Q: What surface of the target does the binder cover?

A: A patch of strands and neighboring loops on an alpha-amylase from Gordonia, with a largely uncharged middle and acidic side chains along one side.

Q: The target sequence is: MQPNINGHRDEGDSSPPSSPGGTIRGDIRRADGSAIADATVTVIDPNGRQAARSVGNPDGTFVIRVAAGGHYVLVVSANGHEPSAVTVAVGSSPVDVEVTLSSMAALGGVVTTSATGEPVAKATVAVADRTGQVTATAVTSADGRWDVSGLSGGTYTVIVTASGCDPVAETVTIDGTAAATIDVVLRTAAELGGVITDGTAADGSPVAHSQVALLDDAGEMAASALTDEHGRYLFANLAPGDYTVIANGYAPVAATIDIEAGRVVTHEFVLGARGQA

The starting design, a 74-residue minibinder, is: SSVVEEFEEAASRIRKREVERVRIRRIELISFYTGGMEPYYVILIRLRDGRRLPFVPNEEENREIDEKLERLLS

Folding the sequences together gives this model.
């Protein structure tokens, strides 16, 4: 009587493998050589089935046994890293493999204004890929800092906007090996300008090449300009605040001006007329 | 009337209790007579009602102020 063929051994006791099994040993690192803890290693056999799965050690090492010799694909993944796949041939001797994972990139920086050099809070940062799709956004903190994560390697456009400032767009290339930094400087849209005329002239001709001094709210010199051939002066990129403007002349004339974010203010001077406070 | 007279007239109507603070600043202005940069002493008055009154002396008045300050600092 032949053995029952339907009684094929499916018991929990192991049978000898049809061919000798083997050991896969490895090391999972970042490009800088640091170990990646808690990586998942999945071993795929030639039939596309999972032959083994393991979580690596804190030092980045792993050891996996497979029941049969042959060619396997190791799929290695770790949180915050791009998955990698490598092929190994398993025989009677242990096989050693080194796997390097690329970080999914982080990008951050500081946003400041060129008017004062101070941080810009509540600025909007948009990160667009090469197709122009916004892949991440952030809002700057009180110290002007922002960051985003989960970016693949590649080239991005960083777009920064803030109330009362001109928008900025800059490109950055991320290679995926470390966090990247891009610091952005915004110019304010606030301006103060006008014309200086000669109050002693019959037709009020312009006063060319005359100094205009701008004092901040502490009374410190914030800027100085010369009028052009048409008596025009301009101060651009102004921080919001209270200012004193002084039109130089035989008897200088001063005025107080309040500048609001993003506002363009015109103030005209007449020299040689009675002084105005 | 000169700018100084108008300033003094305004200041005479503004008494000490109306003033919140006074600041004096030394800034560089181009001299009308020499064309060189010279220090000017600007007086910045803030009133309690929020008005701000700047005074910039003419060159002669400024020189008198400057000479007194240079003696004190030397």
């Amino acid at each position: 009587m032949q053995p029952n063929i339907n009684g094929h051994r499916d018991e929990g006791d192991s049978s000898p493998p049809s061919s000798p099994g083997g050991t896969i040993r490895g090391d999972i690192r970042r490009a800088d050589g640091s170990a990646i803890a808690d990586a998942t290693v999945t071993v795929i056999d030639p039939n596309g089935r999972q032959a083994a799965r393991s979580v690596g050690n804190p030092d980045g090492t792993f050891v996996i046994r497979v029941a049969a010799g042959g060619h396997y694909v190791l799929v290695v993944s770790a949180n915050g890293h791009e998955p990698s796949a490598v092929t190994v041939a398993v025989g009677s001797s242990p096989v050693d493999v080194e796997v390097t994972l690329s970080s999914m990139a982080a990008l951050g920086g500081v946003v400041t204004t060129s008017a004062t050099g101070e941080p810009v809070a509540k600025a909007t940062v948009a990160v667009a890929d090469r197709t122009g799709q916004v892949t991440a956004t952030a809002v700057t903190s009180a110290d002007g800092r922002w960051d985003v994560s989960g970016l693949s390697g590649g080239t991005y456009t960083v777009i920064v906007t803030a109330s009362g400032c001109d928008p900025v767009a800059e490109t950055v290339t991320i290679d995926g090996t470390a966090a990247a930094t891009i610091d952005v400087v915004l110019r304010t849209a606030a301006e103060l300008g006008g014309v200086i005329t000669d109050g002693t002239a019959a037709d009020g001709s312009p006063v060319a090449h005359s100094q205009v001094a701008l004092l901040d709210d502490a009374g410190e010199m914030a800027a100085s300009a010369l009028t052009d051939e048409h008596g025009r002066y301009l101060f651009a990129n102004l921080a919001p605040g209270d200012y004193t403007v002084i039109a130089n002349g035989y008897a200088p004339v001063a005025a107080t001006i309040d500048i609001e974010a993003g506002r363009v203010v015109t103030h005209e001077f007449v020299l040689g007329a009675r002084g105005q406070a | 009337s000169s700018v100084v007279e108008e300033f003094e007239e305004a200041a005479s109507r503004i008494r000490k209790r109306e003033v919140e603070r006074v600041r004096i600043r030394r800034i560089e202005l181009i001299s009308f007579y020499t064309g060189g940069m010279e220090p000017y002493y600007v007086i910045l008055i803030r009133l309690r009602d929020g008005r701000r009154l700047p005074f910039v002396p003419n060159e002669e008045e400024n020189r008198e102020i400057d000479e007194k300050l240079e003696r004190l600092l030397s």

How should I read the outcomes?

A: All structures and effects here are computed predictions, judged at the interface, and none is measured. Each candidate is compared with the incumbent, the best design so far. Residues numbered above 200 are the target's, and the rest are the binder's.

Q: What happens with R25N+F32V+E59Y?

A: R25, in the first strand, forms a salt bridge with E220, hydrogen-bonds to the A218 backbone and lies against G219. The loop residue F32 rests on G249 and Y250, while E59 only grazes Y250. The result is a large predicted loss, with no reliable binding pose. The shorter side chains at 25 and 32 may fall short of their partners, but the swaps cannot be separated.

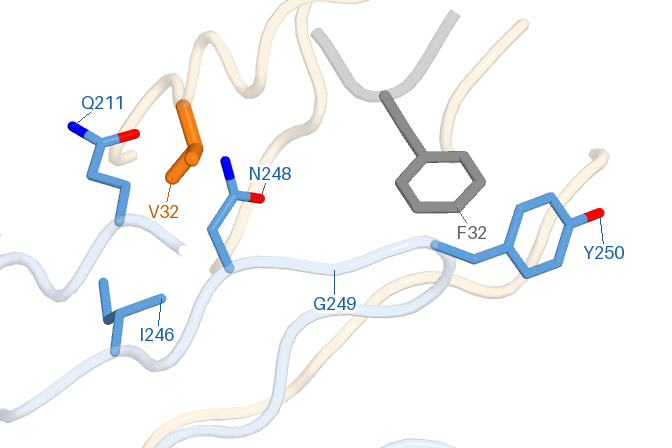
F32V is overlaid on the earlier pose near N248, G249 and Y250, with the old side chain gray, the new one orange and target residues blue. Only one of the repeated predictions is pictured each time, with dashes for its possible hydrogen bonds; a bond that most other predictions lack is treated as absent in the text.

Q: And Y40E+R52Y?

A: Y40 brushes P252. R52, in the third strand, lies against D242 and T256 and pairs with D258. Computed binding goes down sharply, and the pose is uncertain. Removing a positive charge from beside these aspartates is a plausible cause, though Y40E may contribute.

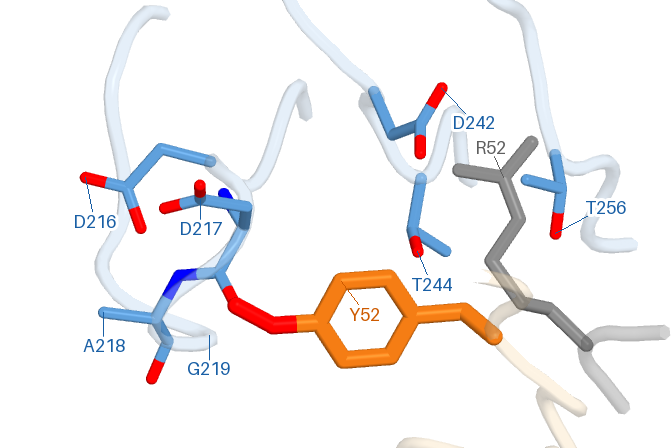
R52Y is shown with D217, D242, T244 and T256.

Q: What about E6H+I30V+N58Q?

A: E6, in the first helix, has no lasting target contact, and N58 skims Y250 and P252. I30 touches Q211 and makes backbone hydrogen bonds to Q211 and N248. This is another large predicted loss without a dependable pose. Valine can make the same backbone bonds, so the contacts offer no clear explanation.

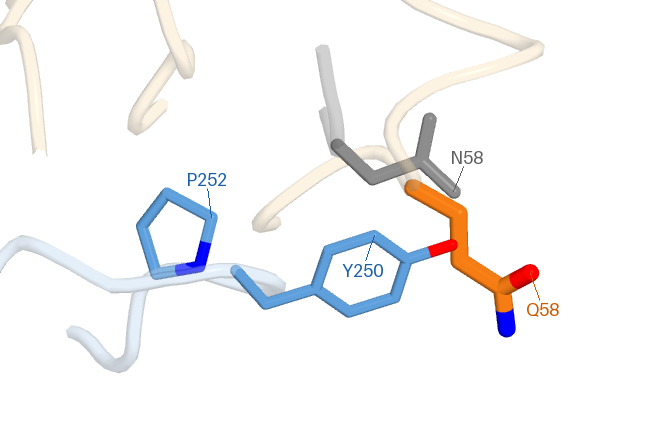
N58Q is overlaid on the earlier pose beside Y250 and P252.

Q: How does I27T+P54M fare?

A: I27 leans on L215, and P54 sits against T244, A254 and T256. Computed binding goes down, leaving the pose in doubt. Threonine offers less nonpolar surface, and methionine may be too long for its spot, so either could be responsible.

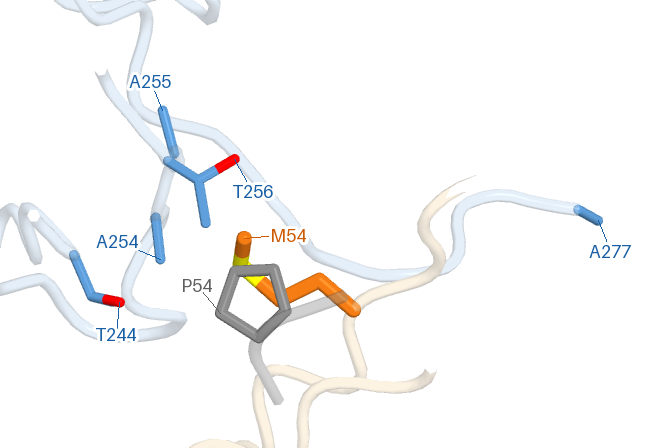
P54M is shown with T244, A254, A255 and T256.

Q: And I30Y+R52F+E59N?

A: These replace I30 at Q211 and N248, R52 at D242, T256 and D258, and E59 at the fringe of Y250. The predicted loss is large, and no convincing pose emerges. Phenylalanine cannot keep the D258 salt bridge, which may matter, but the other swaps could also hurt.

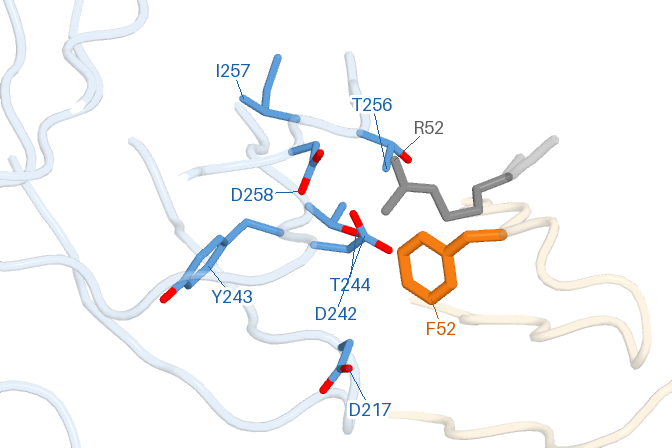
R52F is shown with D242, T256 and D258.

Q: What does M37L do?

A: M37, in the second strand, just reaches Q211. Computed binding is about level, so the incumbent stays. Leucine has no steady contact, and E28 loses its backbone hydrogen bond to Q211, suggesting that neither interaction contributes much.

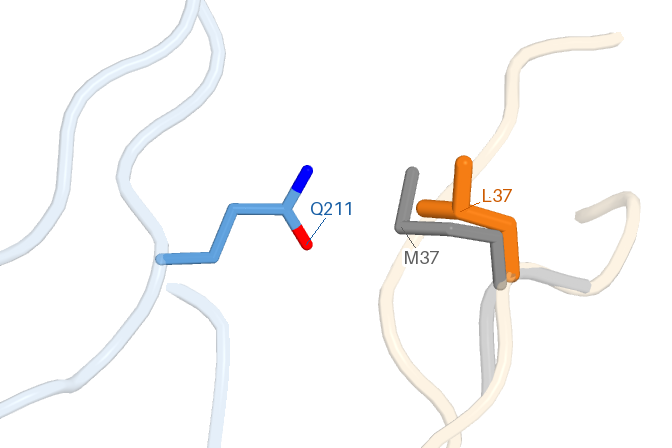
M37L is shown beside Q211.

Q: What about S1M+F32Q+Y33R?

A: S1 has no regular partner on the target, F32 covers G249 and Y250, and Y33 also touches Y250. The candidate brings a predicted gain and becomes the incumbent. Q32 keeps only G249, and neither M1 nor R33 holds a steady contact. The bond from E28 to Q211 disappears, as does V42's contact with I246. The contacts do not explain the gain, and no single swap can be credited.

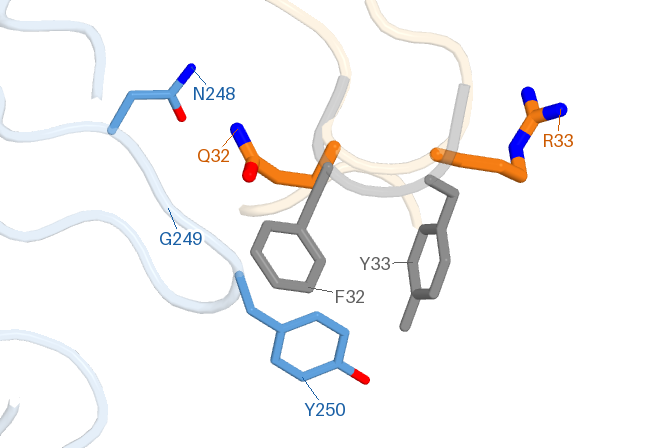
F32Q and Y33R are shown with N248, G249 and Y250.

Q: From there, what comes of L29Y+N58D?

A: L29 now lightly touches Q211, A213 and N248, and N58 skims Y250 and P252. Computed binding goes down steeply, with no trustworthy pose. Tyrosine might crowd the strand beside I30's backbone bonds, or the added negative charge might be unwelcome.

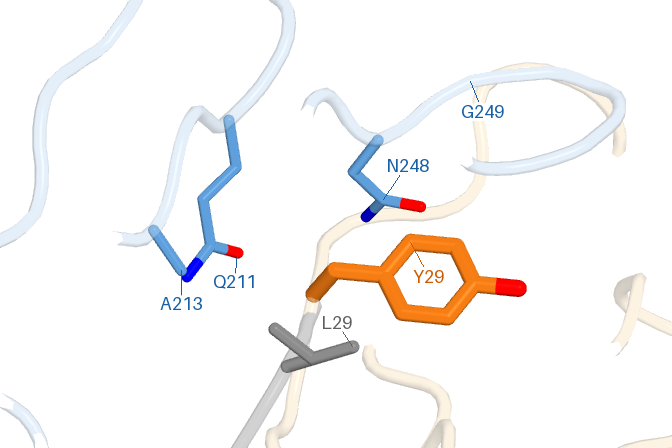
L29Y is shown with Q211, A213, N248 and G249.

Q: And Q32F+D66S?

A: Q32 rests on G249, and D66, in the second helix, has no steady contact. This is a predicted gain, and both swaps carry forward. The restored F32 spreads over N248, G249 and Y250, while S66 finds no partner. L29 settles against N248 and P252, and Y40 against P252, although P54 loses T244. A broad ring probably covers this loop better than glutamine, but D66S could share the credit.

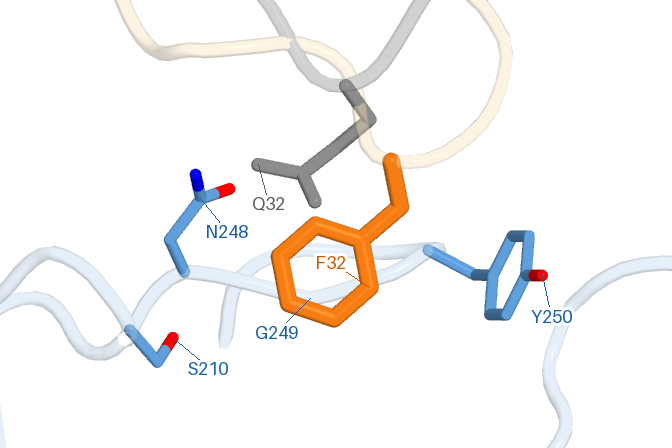
Q32F is shown with N248, G249 and Y250.

Q: What does P54A do?

A: P54 currently lies against A254, A255 and T256. Computed binding goes up, making this the incumbent. Alanine only brushes T244, A254 and T256, but other contacts appear: L44 with T244, F32 with V207, and R23 with A218. A smaller side chain, free of proline's backbone constraint, may let the binder seat better. That would also fit the loss in the candidate carrying methionine here.

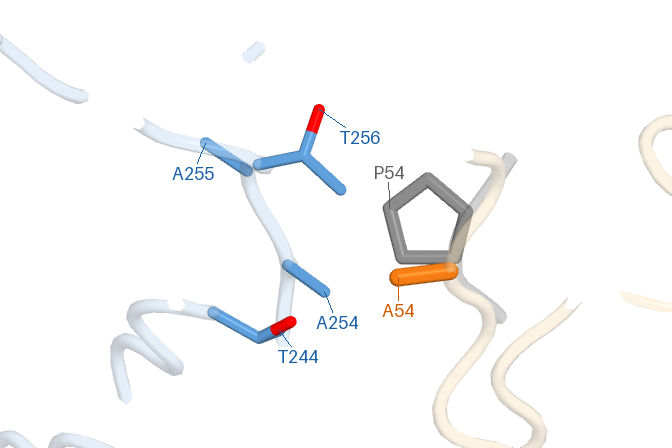
P54A is shown with T244, A254, A255 and T256.

Q: How about Y40W+V56T?

A: Y40 touches P252, and V56 nestles against I246, P252 and A254. Computed binding is essentially unchanged, and neither swap is kept. W40 reaches A251 as well as P252. T56 keeps I246 and P252, loses A254 and hydrogen-bonds to the P252 backbone. Burying a polar hydroxyl may cost about what the new contacts supply.

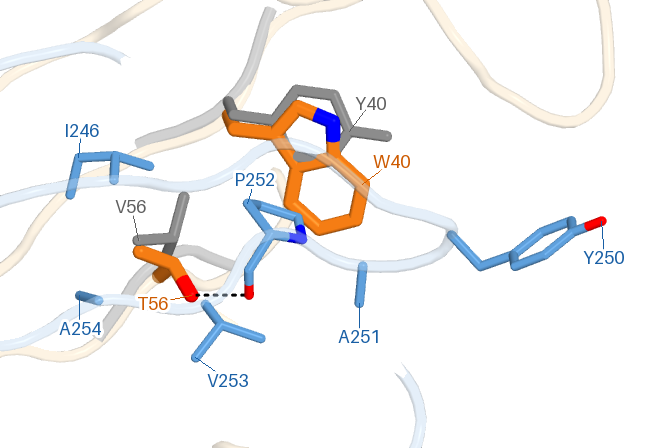
V56T and Y40W are shown with I246, A251, P252 and A254.

Q: And E6Q+R52F?

A: E6 now grazes R274. R52 lies against D242 and T256, pairs with D258 and hydrogen-bonds to the backbones of Y243 and I257. A large predicted loss follows. Q6 has no steady contact. F52 touches D217, D242 and T256, with a backbone bond to T256, but arginine's polar interactions are gone. A54 gains T244, while R21 loses its salt bridge to D217, I27 loses I246, and L29 loses N248. A neutral ring probably suits this acidic patch poorly, though E6Q may add to the loss.

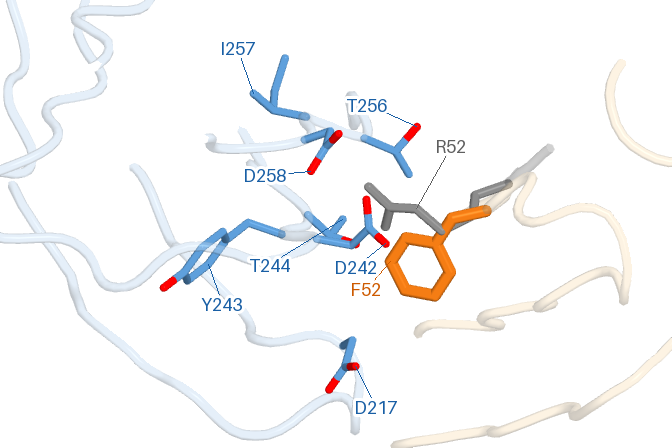
R52F is shown with D217, D242, Y243, T256, I257 and D258.

Q: What about E6Y alone?

A: It replaces the glutamate that faintly touches R274, and computed binding goes down. Y6 makes no lasting contact. R21 loses D217, R23 trades A218 for a hydrogen bond to the D217 backbone, I27 moves from I246 to L215, and R52 gains a salt bridge to D242. These mixed shifts give no clear cause, though a weak attraction to R274 may be missed.

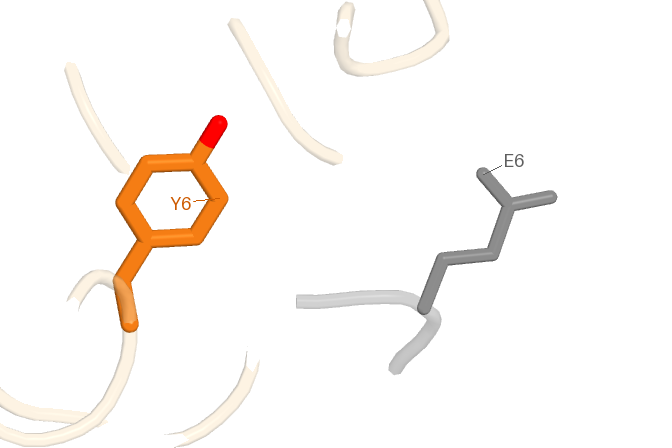
E6Y is shown with the old binder overlaid on the new pose and no target residue close enough to draw.

Q: And R25K?

A: R25 still pairs with E220, bonds to the A218 backbone and lies against G219. The swap gives a large predicted loss and no reliable pose. Lysine keeps the charge, so arginine's flat guanidinium group, which can donate hydrogen bonds in several directions, is probably what matters. The earlier loss with asparagine here is consistent with that.

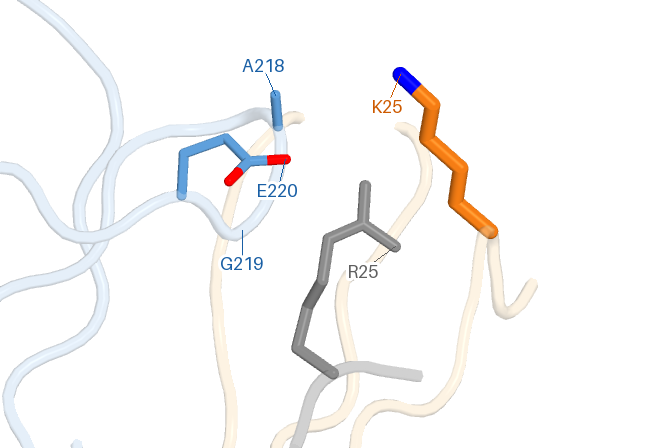
R25K is overlaid on the earlier pose beside A218, G219 and E220.

Q: Which design comes out best overall?

A: The one carrying S1M+Y33R+P54A+D66S, with F32 restored. It shows a large predicted gain over the start, and its interface is modelled with confidence.

Its sequence is: MSVVEEFEEAASRIRKREVERVRIRRIELISFRTGGMEPYYVILIRLRDGRRLAFVPNEEENREISEKLERLLS

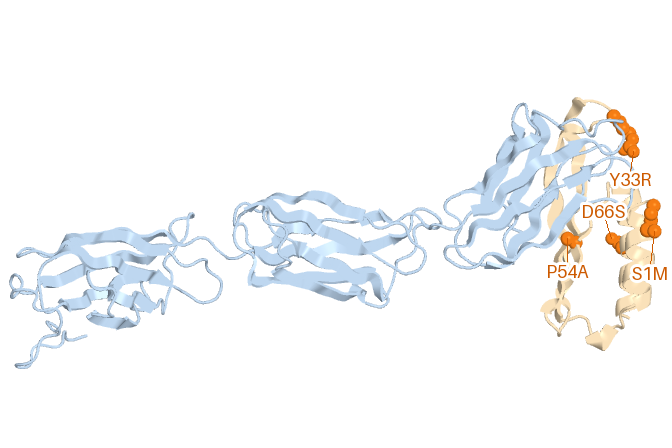
The whole final complex is shown with the target pale blue, the binder pale orange and the side chains that differ from the start as orange spheres.

Q: What does this target want from a binder?

A: The predictions favor arginines facing the acidic side: R25 at E220 and R52 at D258, accompanied by R21 at D217 and R46 at D217 and D242. Across the middle they favor nonpolar side chains, with I27, V42 and V56 around I246, L29 by N248 and P252, and L44 at T244. I30 holds backbone bonds to Q211 and N248, phenylalanine at 32 covers N248 through Y250, and a small alanine suits 54.

They argue against lysine at 25, tyrosine at 6 and, on evidence from combined swaps only, aromatic rings at 52. Changes at 29 and 30 also call for caution, though neither position is varied alone.